Side-chain substitutions in an antibody Fv modelled against a Streptomyces anti-sigma-factor antagonist

The starting design was an antibody Fv that lay across a mostly helical face of an anti-sigma-factor antagonist from Streptomyces. All structures were computed, and each change in binding reflects how a structure prediction model rated that variant's interface, not a measurement.

Target: MDLHGDRAAIRLTGEVDLGTAPGLRRAICACLGQHRPCALDLHLAEVSFCDCTGLNTLLWARLEAADAGAALVVRGPLQSGVARLLSVTGTDTVLGPLAA

Starting design: VH: EVKLVESGGGLVKPGGSLKLSCAASGFTSDLFYMSWVRQSPEKRLEWVAEVKQDINKKYYPDTVTGRFTISRDNAKNILYLEMSSLRSEDTAMYYCTRYDLESDPASYFAYWGQGTLVTVSA VL: DILLTQSPASLSASVGETVTITCRASENIFNILAWYQQKQGKSPQLLVYNAANLAEGVPSRFSGSGSDTQFSLKINTLQPEDFGTYYCQHRGEGSTTFGGGTKLEIK

In silico complex, binder last:
Amino acid sequence: MDLHGDRAAIRLTGEVDLGTAPGLRRAICACLGQHRPCALDLHLAEVSFCDCTGLNTLLWARLEAADAGAALVVRGPLQSGVARLLSVTGTDTVLGPLAA
Amino acid sequence: EVKLVESGGGLVKPGGSLKLSCAASGFTSDLFYMSWVRQSPEKRLEWVAEVKQDINKKYYPDTVTGRFTISRDNAKNILYLEMSSLRSEDTAMYYCTRYDLESDPASYFAYWGQGTLVTVSA
Amino acid sequence: DILLTQSPASLSASVGETVTITCRASENIFNILAWYQQKQGKSPQLLVYNAANLAEGVPSRFSGSGSDTQFSLKINTLQPEDFGTYYCQHRGEGSTTFGGGTKLEIK
Repeated sequence: MDLHGDRAAIRLTGEVDLGTAPGLRRAICACLGQHRPCALDLHLAEVSFCDCTGLNTLLWARLEAADAGAALVVRGPLQSGVARLLSVTGTDTVLGPLAA
Repeated sequence: EVKLVESGGGLVKPGGSLKLSCAASGFTSDLFYMSWVRQSPEKRLEWVAEVKQDINKKYYPDTVTGRFTISRDNAKNILYLEMSSLRSEDTAMYYCTRYDLESDPASYFAYWGQGTLVTVSA
Repeated sequence: DILLTQSPASLSASVGETVTITCRASENIFNILAWYQQKQGKSPQLLVYNAANLAEGVPSRFSGSGSDTQFSLKINTLQPEDFGTYYCQHRGEGSTTFGGGTKLEIK
């Protein structure tokens, strides 16, 4: 579903952690700078592991998208470990699938 | 080794203008954000400008909006702060800051210059 | 805009003591908070990021804790080189906010 017309999507797989965070940040910056989307969809269904570094990278992505004029939209379903991390930290209020 | 060196500070009367420069050297990342942060005589820190080159956007707090302009010369690796309509409350040490988006502490001021002093008084 | 309130504004402590400095945010900032140390006559230096992670080269006697709206910086076994001013900082949407600072004086 198109929320704002121009949408971009990034599909993440595997781990979101210290080792993968720099590459993710580069990809998000390139997407926002080159495509100038109204919305950025992050597809997390294939993410099998996320730690606190990975979580902070997702929170960063939300702020960077907003600064670029895009809404960050997390697309699930989330695997249980990732969903639990968002729930226990309270970040599901801003990062949960179809969060406002 | 990495280095940020500010220059262009000095004494100026209220209503005057100054242009600060920050020369960056030794950095290897091409994905970074740069900012200006000032410190008042009372030692309060205030962010006053940021440029995000990848999205071509500049950000300012209300305290300086309309009076300060941040810009960057990518070829020369120099950050600028143009200040106009200066007031006595703009008196501060002005620091150039940078953070590389490929480092772990993204969104934090990892690198600071030595600062350049701006004094606004009659 | 998010306001960061630090306490105390200043404190004195002896070498070897343990001190705790606090920072309160006006709204939930999760763990997006940093601490900086500024020694007299020097630029601020990053000490802690993401509320609890030590920056590279920072001694283990420093530790950060907290989340959401309440954060602390703890310095165990104070050393002479630890005196100076400590600031908390948050980066939000299109803006950055610093706390008012805590001056640590060592007797």

Numbering runs sequentially along each chain. Binder residues are labelled VH or VL, and residues without a chain label belong to the target.

CDR-H1 and CDR-H3 met the target's basic pair, R25 and R26, with VH D30 and VH E102 forming salt bridges to R26. On a neighboring helix, the acidic E64 and D67 paired with VH K52 and VL R91. Hydrophobic contacts ran between and around these charges: VH L31 against C29, VH I55 against L32, VH L101 against W60, VL I32 against L59, and VL F30 against T91 and V94. This Fv was the first template, and each design was built on and compared with the best one so far.

The first design changed VH N to V at position 56 and L to F at 101, and VL I to V at 32 and G to A at 94. VH N56 had grazed R36, VH L101 had touched W60 and hydrogen-bonded through its backbone to R25, VL I32 had met L59, and the VL G94 backbone had bonded to D67. Predicted binding was much weaker, and the complex could not be placed reliably. Although chemically mild, these substitutions may have disturbed a close fit.

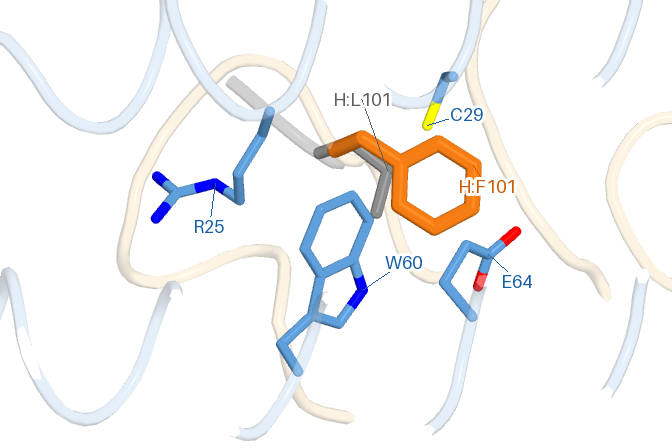
VH L to F at position 101 near target R25, C29, W60 and E64, with the old side chain gray, the new one orange and target residues blue. Throughout, dashed lines are the polar contacts of just the one model drawn; the text follows the consensus of the predictions, so the two can differ.

The second design changed VH S to E at position 103 and Y to F at 108, both in CDR-H3. The serine's backbone had bonded to R25, while the tyrosine had no lasting target contact. Predicted binding was improved, and this became the template. VH E103 kept the backbone bond, VH F108 stayed clear of the target, and VH E102 now also rested against P22 and R26. Extra negative charge may have suited the nearby arginines, although no new salt bridge appeared and neither substitution was tested alone.

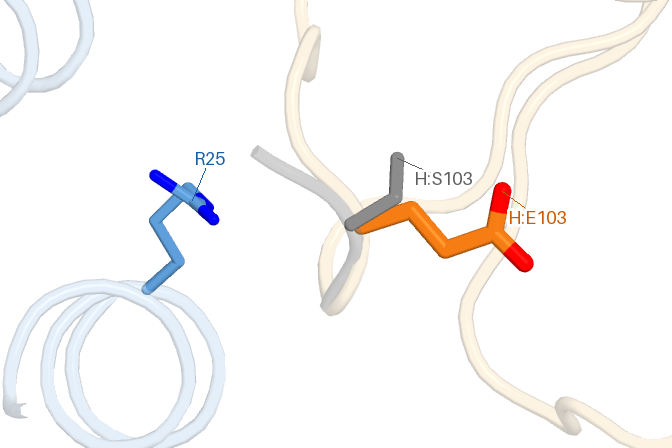
VH S to E at position 103 beside target R25.

The third design replaced VH E with K at position 102 and VL G with R at 94, altering the salt-bridge partner of R26 and a backbone partner of D67. It ranked far lower, with no dependable binding geometry. The lysine would have put a positive charge beside R26, a plausible source of repulsion, though the arginine could also have crowded CDR-L3.

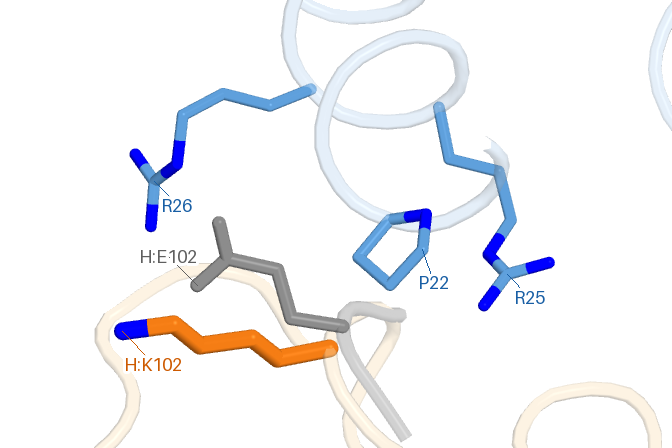
VH E to K at position 102, overlaid on the template's pose, with target P22, R25 and R26.

In the fourth design, VH went from Y to L at position 33, N to Q at 56 and D to I at 104, and VL from F to Y at 30. The original residues had, respectively, hydrogen-bonded to E64, brushed R36, touched L18, and lain against T91 and V94. The combination was computed to be highly unfavorable and left the pose uncertain. Losing a ring beside E64 or an acid from CDR-H3 might have contributed.

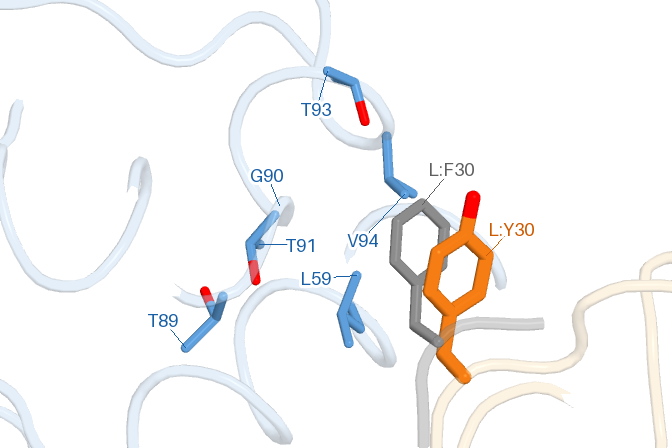
VL F to Y at position 30 among target L59, T89, G90, T91, T93 and V94.

The fifth design paired VH I to Y at position 55 with VL N to K at 50. The isoleucine had nestled against L32, G33 and A68, its backbone bonded to R36, and the asparagine had touched the target's N56. Predicted binding was sharply reduced, and no convincing complex emerged. Tyrosine may have been too large for the isoleucine's niche, although the lysine could equally have been responsible.

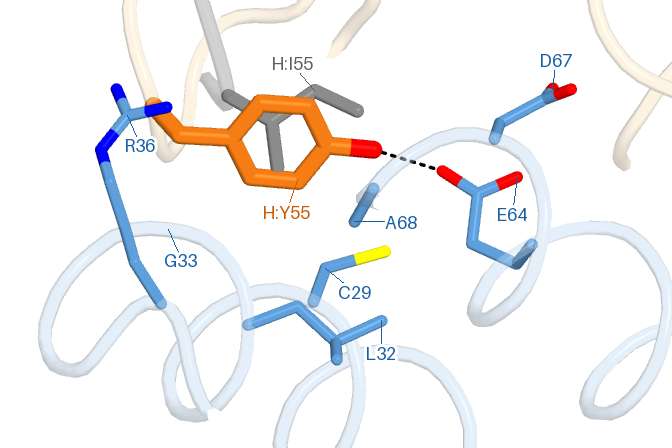
VH I to Y at position 55 near target C29, L32, G33, R36, E64, D67 and A68.

The sixth design changed VH L to D at position 31, K to Y at 52, N to D at 56 and L to Y at 101. VH L31 had covered R26 and C29, VH K52 had bridged E64 and D67, VH N56 had skimmed R36, and the VH L101 backbone had held R25. These substitutions were predicted to diminish binding greatly, leaving its geometry unresolved. Giving up both a hydrophobic contact and the lysine's charge pairing was probably costly.

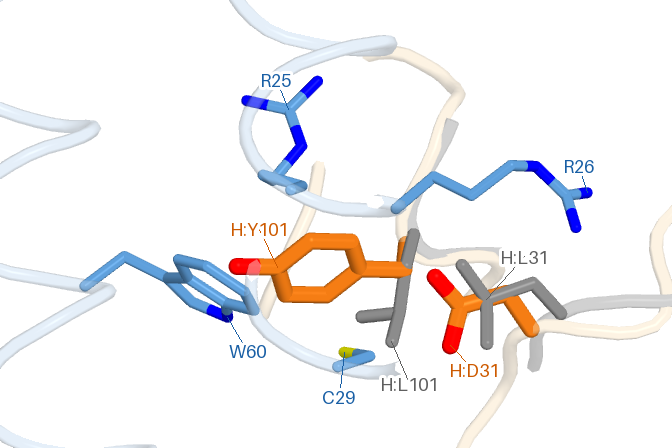
VH L to Y at position 101 and L to D at 31, overlaid on the template's pose, with target R25, R26, C29 and W60.

The seventh design introduced VH Y to R at position 33, D to P at 54, P to Y at 105 and A to P at 106. The tyrosine had bonded to E64, the aspartate had grazed G33, the proline had no persistent contact, and the alanine had touched R25. Predicted binding was far weaker. VH R33 formed salt bridges with E64 and D67, and VH P106 reached W60 as well as R25, while the new residues at VH 54 and 105 stayed off the target. However, VH I55 left L32 and A68, and VH Y59 lost its bond to the D67 backbone. The new salt bridges apparently did not compensate for a loosened CDR-H2.

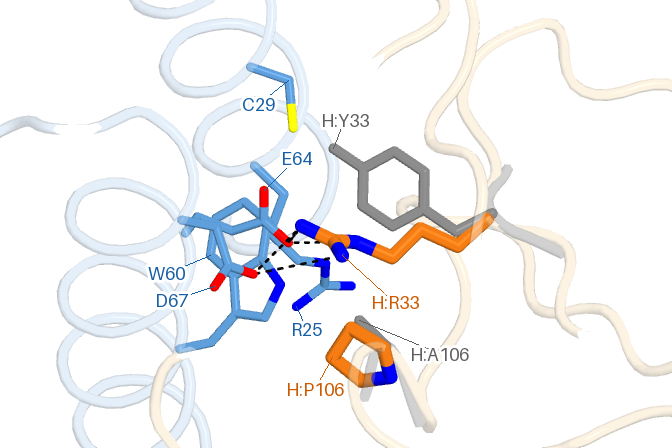
VH Y to R at position 33 and A to P at 106, with target R25, C29, W60, E64 and D67.

The eighth design combined VH I to D at position 55, in the niche by L32, G33 and A68, with VL R to L at 91, which in this template only brushed L63. It ranked much lower and had no trustworthy pose. Aspartate presumably suited the nonpolar niche poorly, and the leucine removed a positive charge near the acidic helix.

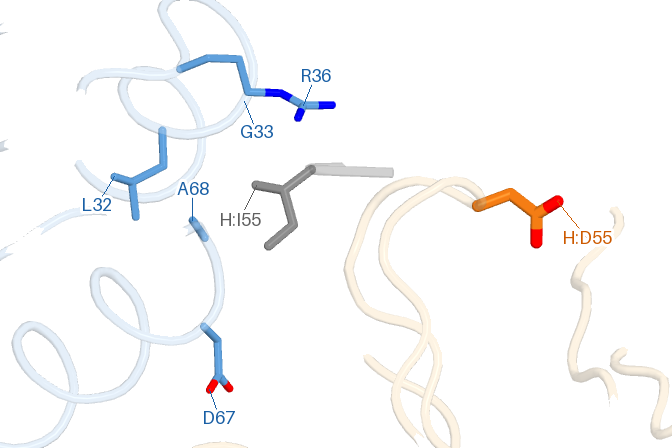
VH I to D at position 55, overlaid on the template's pose, with target L32, G33, R36, D67 and A68.

The ninth design changed VH D to G at position 54, K to R at 57 and D to E at 104. The first two residues had been at the fringe, near G33 and near D67 and A68 respectively, while VH D104 had touched L18. Predicted binding was stronger, and these substitutions were carried forward. VH E104 retained L18 and added a salt bridge to R25. VH G54 grazed C29, and VH R57 met A68, though close to the similarly charged R36. VH I55 exchanged A68 for C29, and VH E102 lay less closely against R26. Glutamate's longer reach was a plausible explanation, but was not isolated.

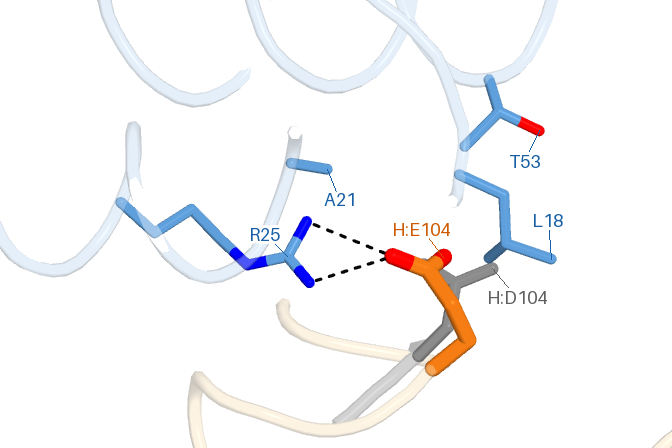
VH D to E at position 104 with target L18, A21, R25 and T53.

The tenth design altered VH R to Y at position 57, Y to K at 59 and L to D at 101, whose original side chains had rested on A68, D67 and W60, respectively. Predicted binding was greatly reduced. VH Y57 touched D67, but VH K59 lost contact, and VH D101 kept only the backbone bond to R25. VH E102 also lost its salt bridge to R26, and VH E50 came near the like-charged D67. Uncovering W60 and disturbing the charge pairing probably both hurt.

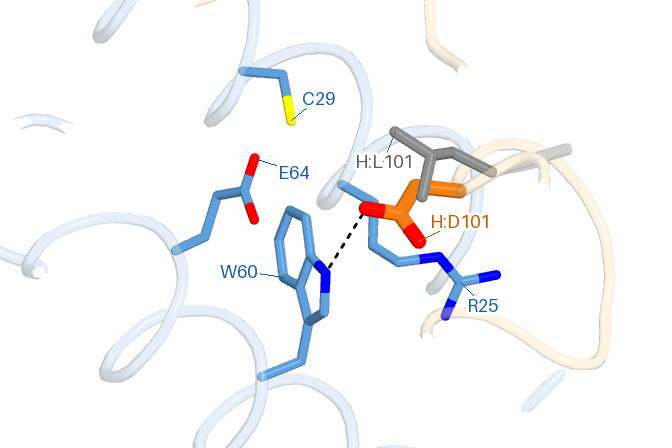
VH L to D at position 101 near target R25, C29, W60 and E64.

The eleventh design carried VH Y to R at position 59 and E to L at 102, with VL G to A at 92. The tyrosine had bonded to the D67 backbone, the glutamate had paired with R26, and the glycine had skimmed L63. The set was computed to be strongly unfavorable, with no settled pose. Leucine, like lysine earlier, could not pair with R26, again suggesting that VH 102 needed an acid.

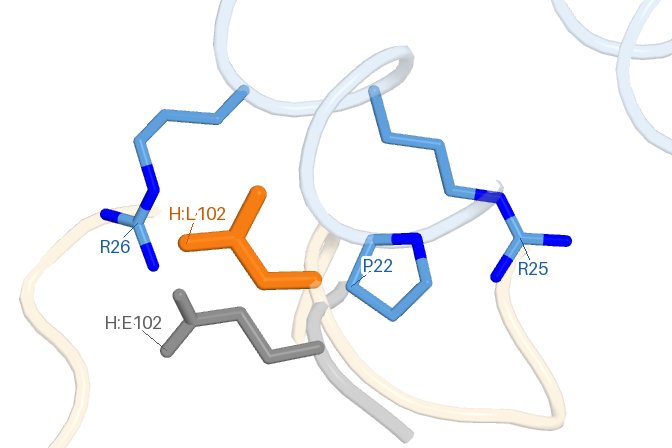
VH E to L at position 102 with target P22, R25 and R26.

The twelfth design changed VH L to N at position 31, Y to F at 33 and I to L at 55. The leucine had touched R26 and C29, the tyrosine E64, and the isoleucine C29, L32 and G33. It ranked far below the template. VH F33 gave up the hydrogen bond but lay against C29, W60 and E64, whereas VH N31 kept only R26 and VH L55 only L32. The salt bridge from VH D30 to R26 and the contact of VH A106 with R25 disappeared. Poorer packing at VH 31 and 55 was a likely cause.

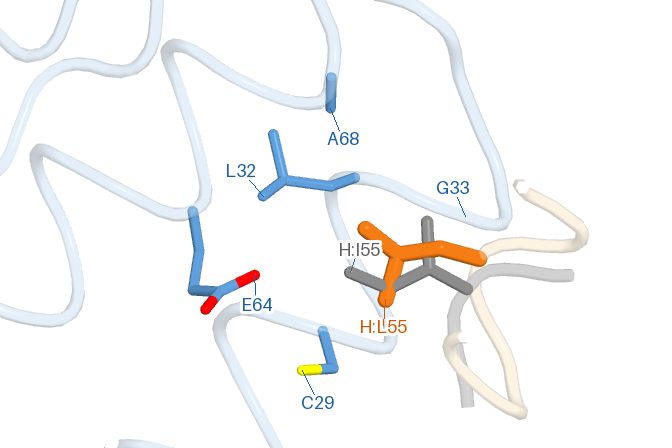
VH I to L at position 55 near target C29, L32, G33, E64 and A68.

The thirteenth design combined VH Y to F at position 33, R to K at 57, Y to R at 99 and A to P at 106. VH Y33 had bonded to E64, VH R57 had touched A68, VH Y99 had no regular contact, and VH A106 had met R25. Together they were predicted to boost binding, giving a new template. VH F33 lay against C29 and E64, and VH P106 against R25 and W60. VH K57 touched R36 despite their shared charge, and VH R99 just reached E64. The VH I55 backbone regained R36, and VL R91 settled against L63. Fuller nonpolar packing may have helped, but the phenylalanine and proline had each appeared in a lower-ranking design, so neither guaranteed a gain.

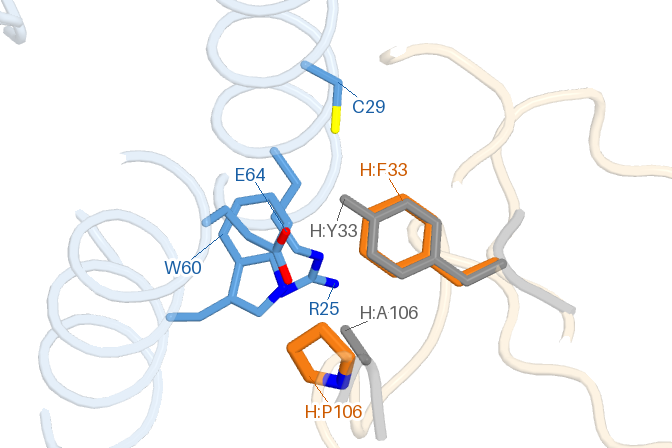
VH Y to F at position 33 and A to P at 106, with target R25, C29, W60 and E64.

The fourteenth design changed VH L to F at position 31 and Y to W at 59, and VL R to K at 91 and G to E at 94. VH L31 had covered R26 and C29, and the other three had all engaged D67, with VL R91 also reaching L63 and E64. Predicted binding was much weaker, and the Fv could not be positioned with confidence. Bulkier rings and a new acid beside D67 could each have interfered.

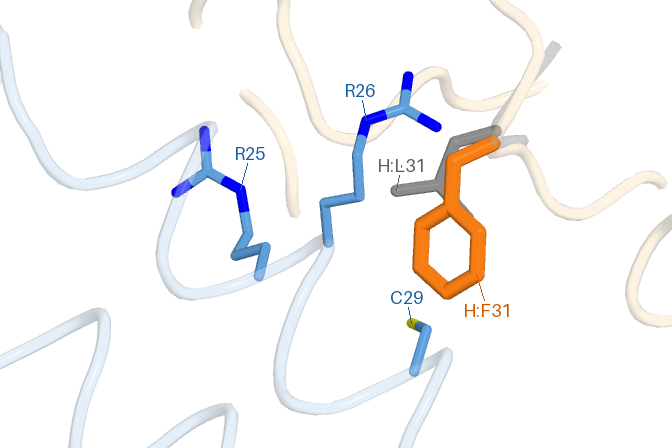
VH L to F at position 31, overlaid on the template's pose, with target R25, R26 and C29.

The fifteenth design took VH L to D at position 101, and VL F to A at 30 and G to L at 94. These residues had contacted R25 and W60, T91 and V94, and D67, respectively. It ranked far lower and yielded no reliable complex. Stripping hydrophobic side chains from separate parts of the interface probably contributed, as might adding bulk at the glycine.

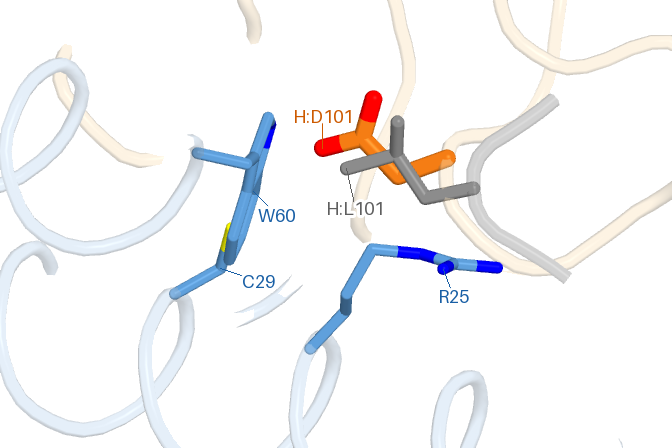
VH L to D at position 101 with target R25, C29 and W60.

The sixteenth design changed VH I to E at position 55 and R to H at 99, and VL R to K at 91. The isoleucine had engaged C29, L32 and R36, VH R99 had grazed E64, and VL R91 had touched L63 while bridging E64 and D67. Predicted binding was reduced. Both new VH residues lost touch with the target, VL K91 held only D67, and VH F33 and VH K57 slipped from C29 and R36. Lysine seemed unable to match the reach of arginine's broad charged group, though losing the isoleucine may have mattered as much.

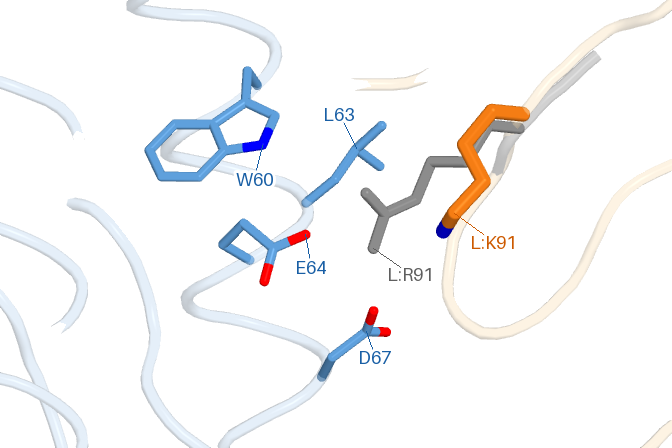
VL R to K at position 91 near target W60, L63, E64 and D67.

The seventeenth design introduced VH L to G at position 31, F to R at 33 and Y to Q at 59. The leucine and phenylalanine had both covered C29, and the tyrosine had bonded to the D67 backbone. The substitutions were predicted to diminish binding substantially. VH G31 lost contact, VH R33 paired with E64, and VH Q59 bonded to D67. Meanwhile, VH K52 lost its salt bridge to E64, VH D30 lost R26, and VH I55 left C29. The arginine may simply have displaced an existing partner of E64 while C29 was left uncovered.

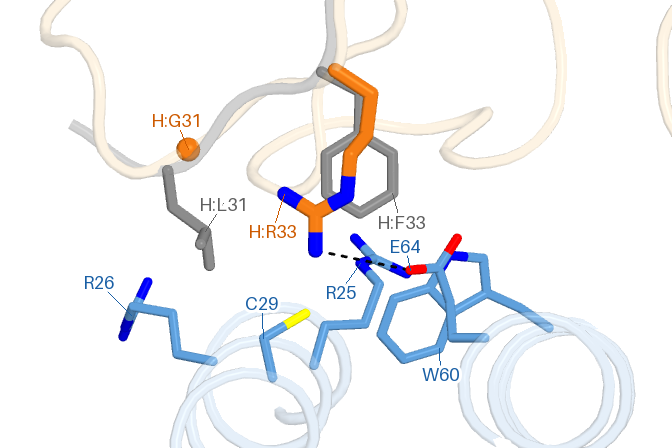
VH F to R at position 33 and L to G at 31, with target R25, R26, C29, W60 and E64.

The thirteenth design was therefore the best overall, ranking far above the start with a confidently predicted interface. VL was unchanged, while VH carried F33, G54, R99, E103, E104, P106 and F108, with position 57 back at lysine.

Final design: VH: EVKLVESGGGLVKPGGSLKLSCAASGFTSDLFFMSWVRQSPEKRLEWVAEVKQGINKKYYPDTVTGRFTISRDNAKNILYLEMSSLRSEDTAMYYCTRRDLEEEPPSFFAYWGQGTLVTVSA VL: DILLTQSPASLSASVGETVTITCRASENIFNILAWYQQKQGKSPQLLVYNAANLAEGVPSRFSGSGSDTQFSLKINTLQPEDFGTYYCQHRGEGSTTFGGGTKLEIK

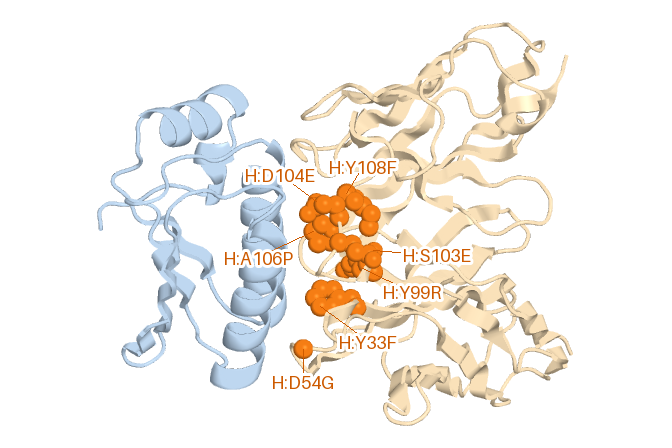
The final complex, with the target pale blue, the binder pale orange and side chains that differ from the start as orange spheres.

Because substitutions always came in groups, the preferences at single positions remain inferences. The predictions favored matching each charged patch of the target with its opposite: acids at VH 30 and 102 for R26, glutamate at VH 104 for R25, and VH K52 and VL R91 for E64 and D67. Around these they favored closely fitted nonpolar side chains, with VH L31, VH F33 and VH I55 around C29 and L32, VH L101 and VH P106 on W60, VL I32 on L59, and VL F30 on T91 and V94. VH Y59 and VL G94 completed the hydrogen bonding to D67.

The predictions disfavored designs that removed the acid at VH 102, placed arginine at VH 33, or gave VL 94 a side chain. The same held for every replacement tried at VH 31, 55, 59 and 101 and at VL 91, even conservative ones. New salt bridges accompanied a predicted gain when the hydrophobic contacts were largely preserved, and a predicted loss when those contacts were given up.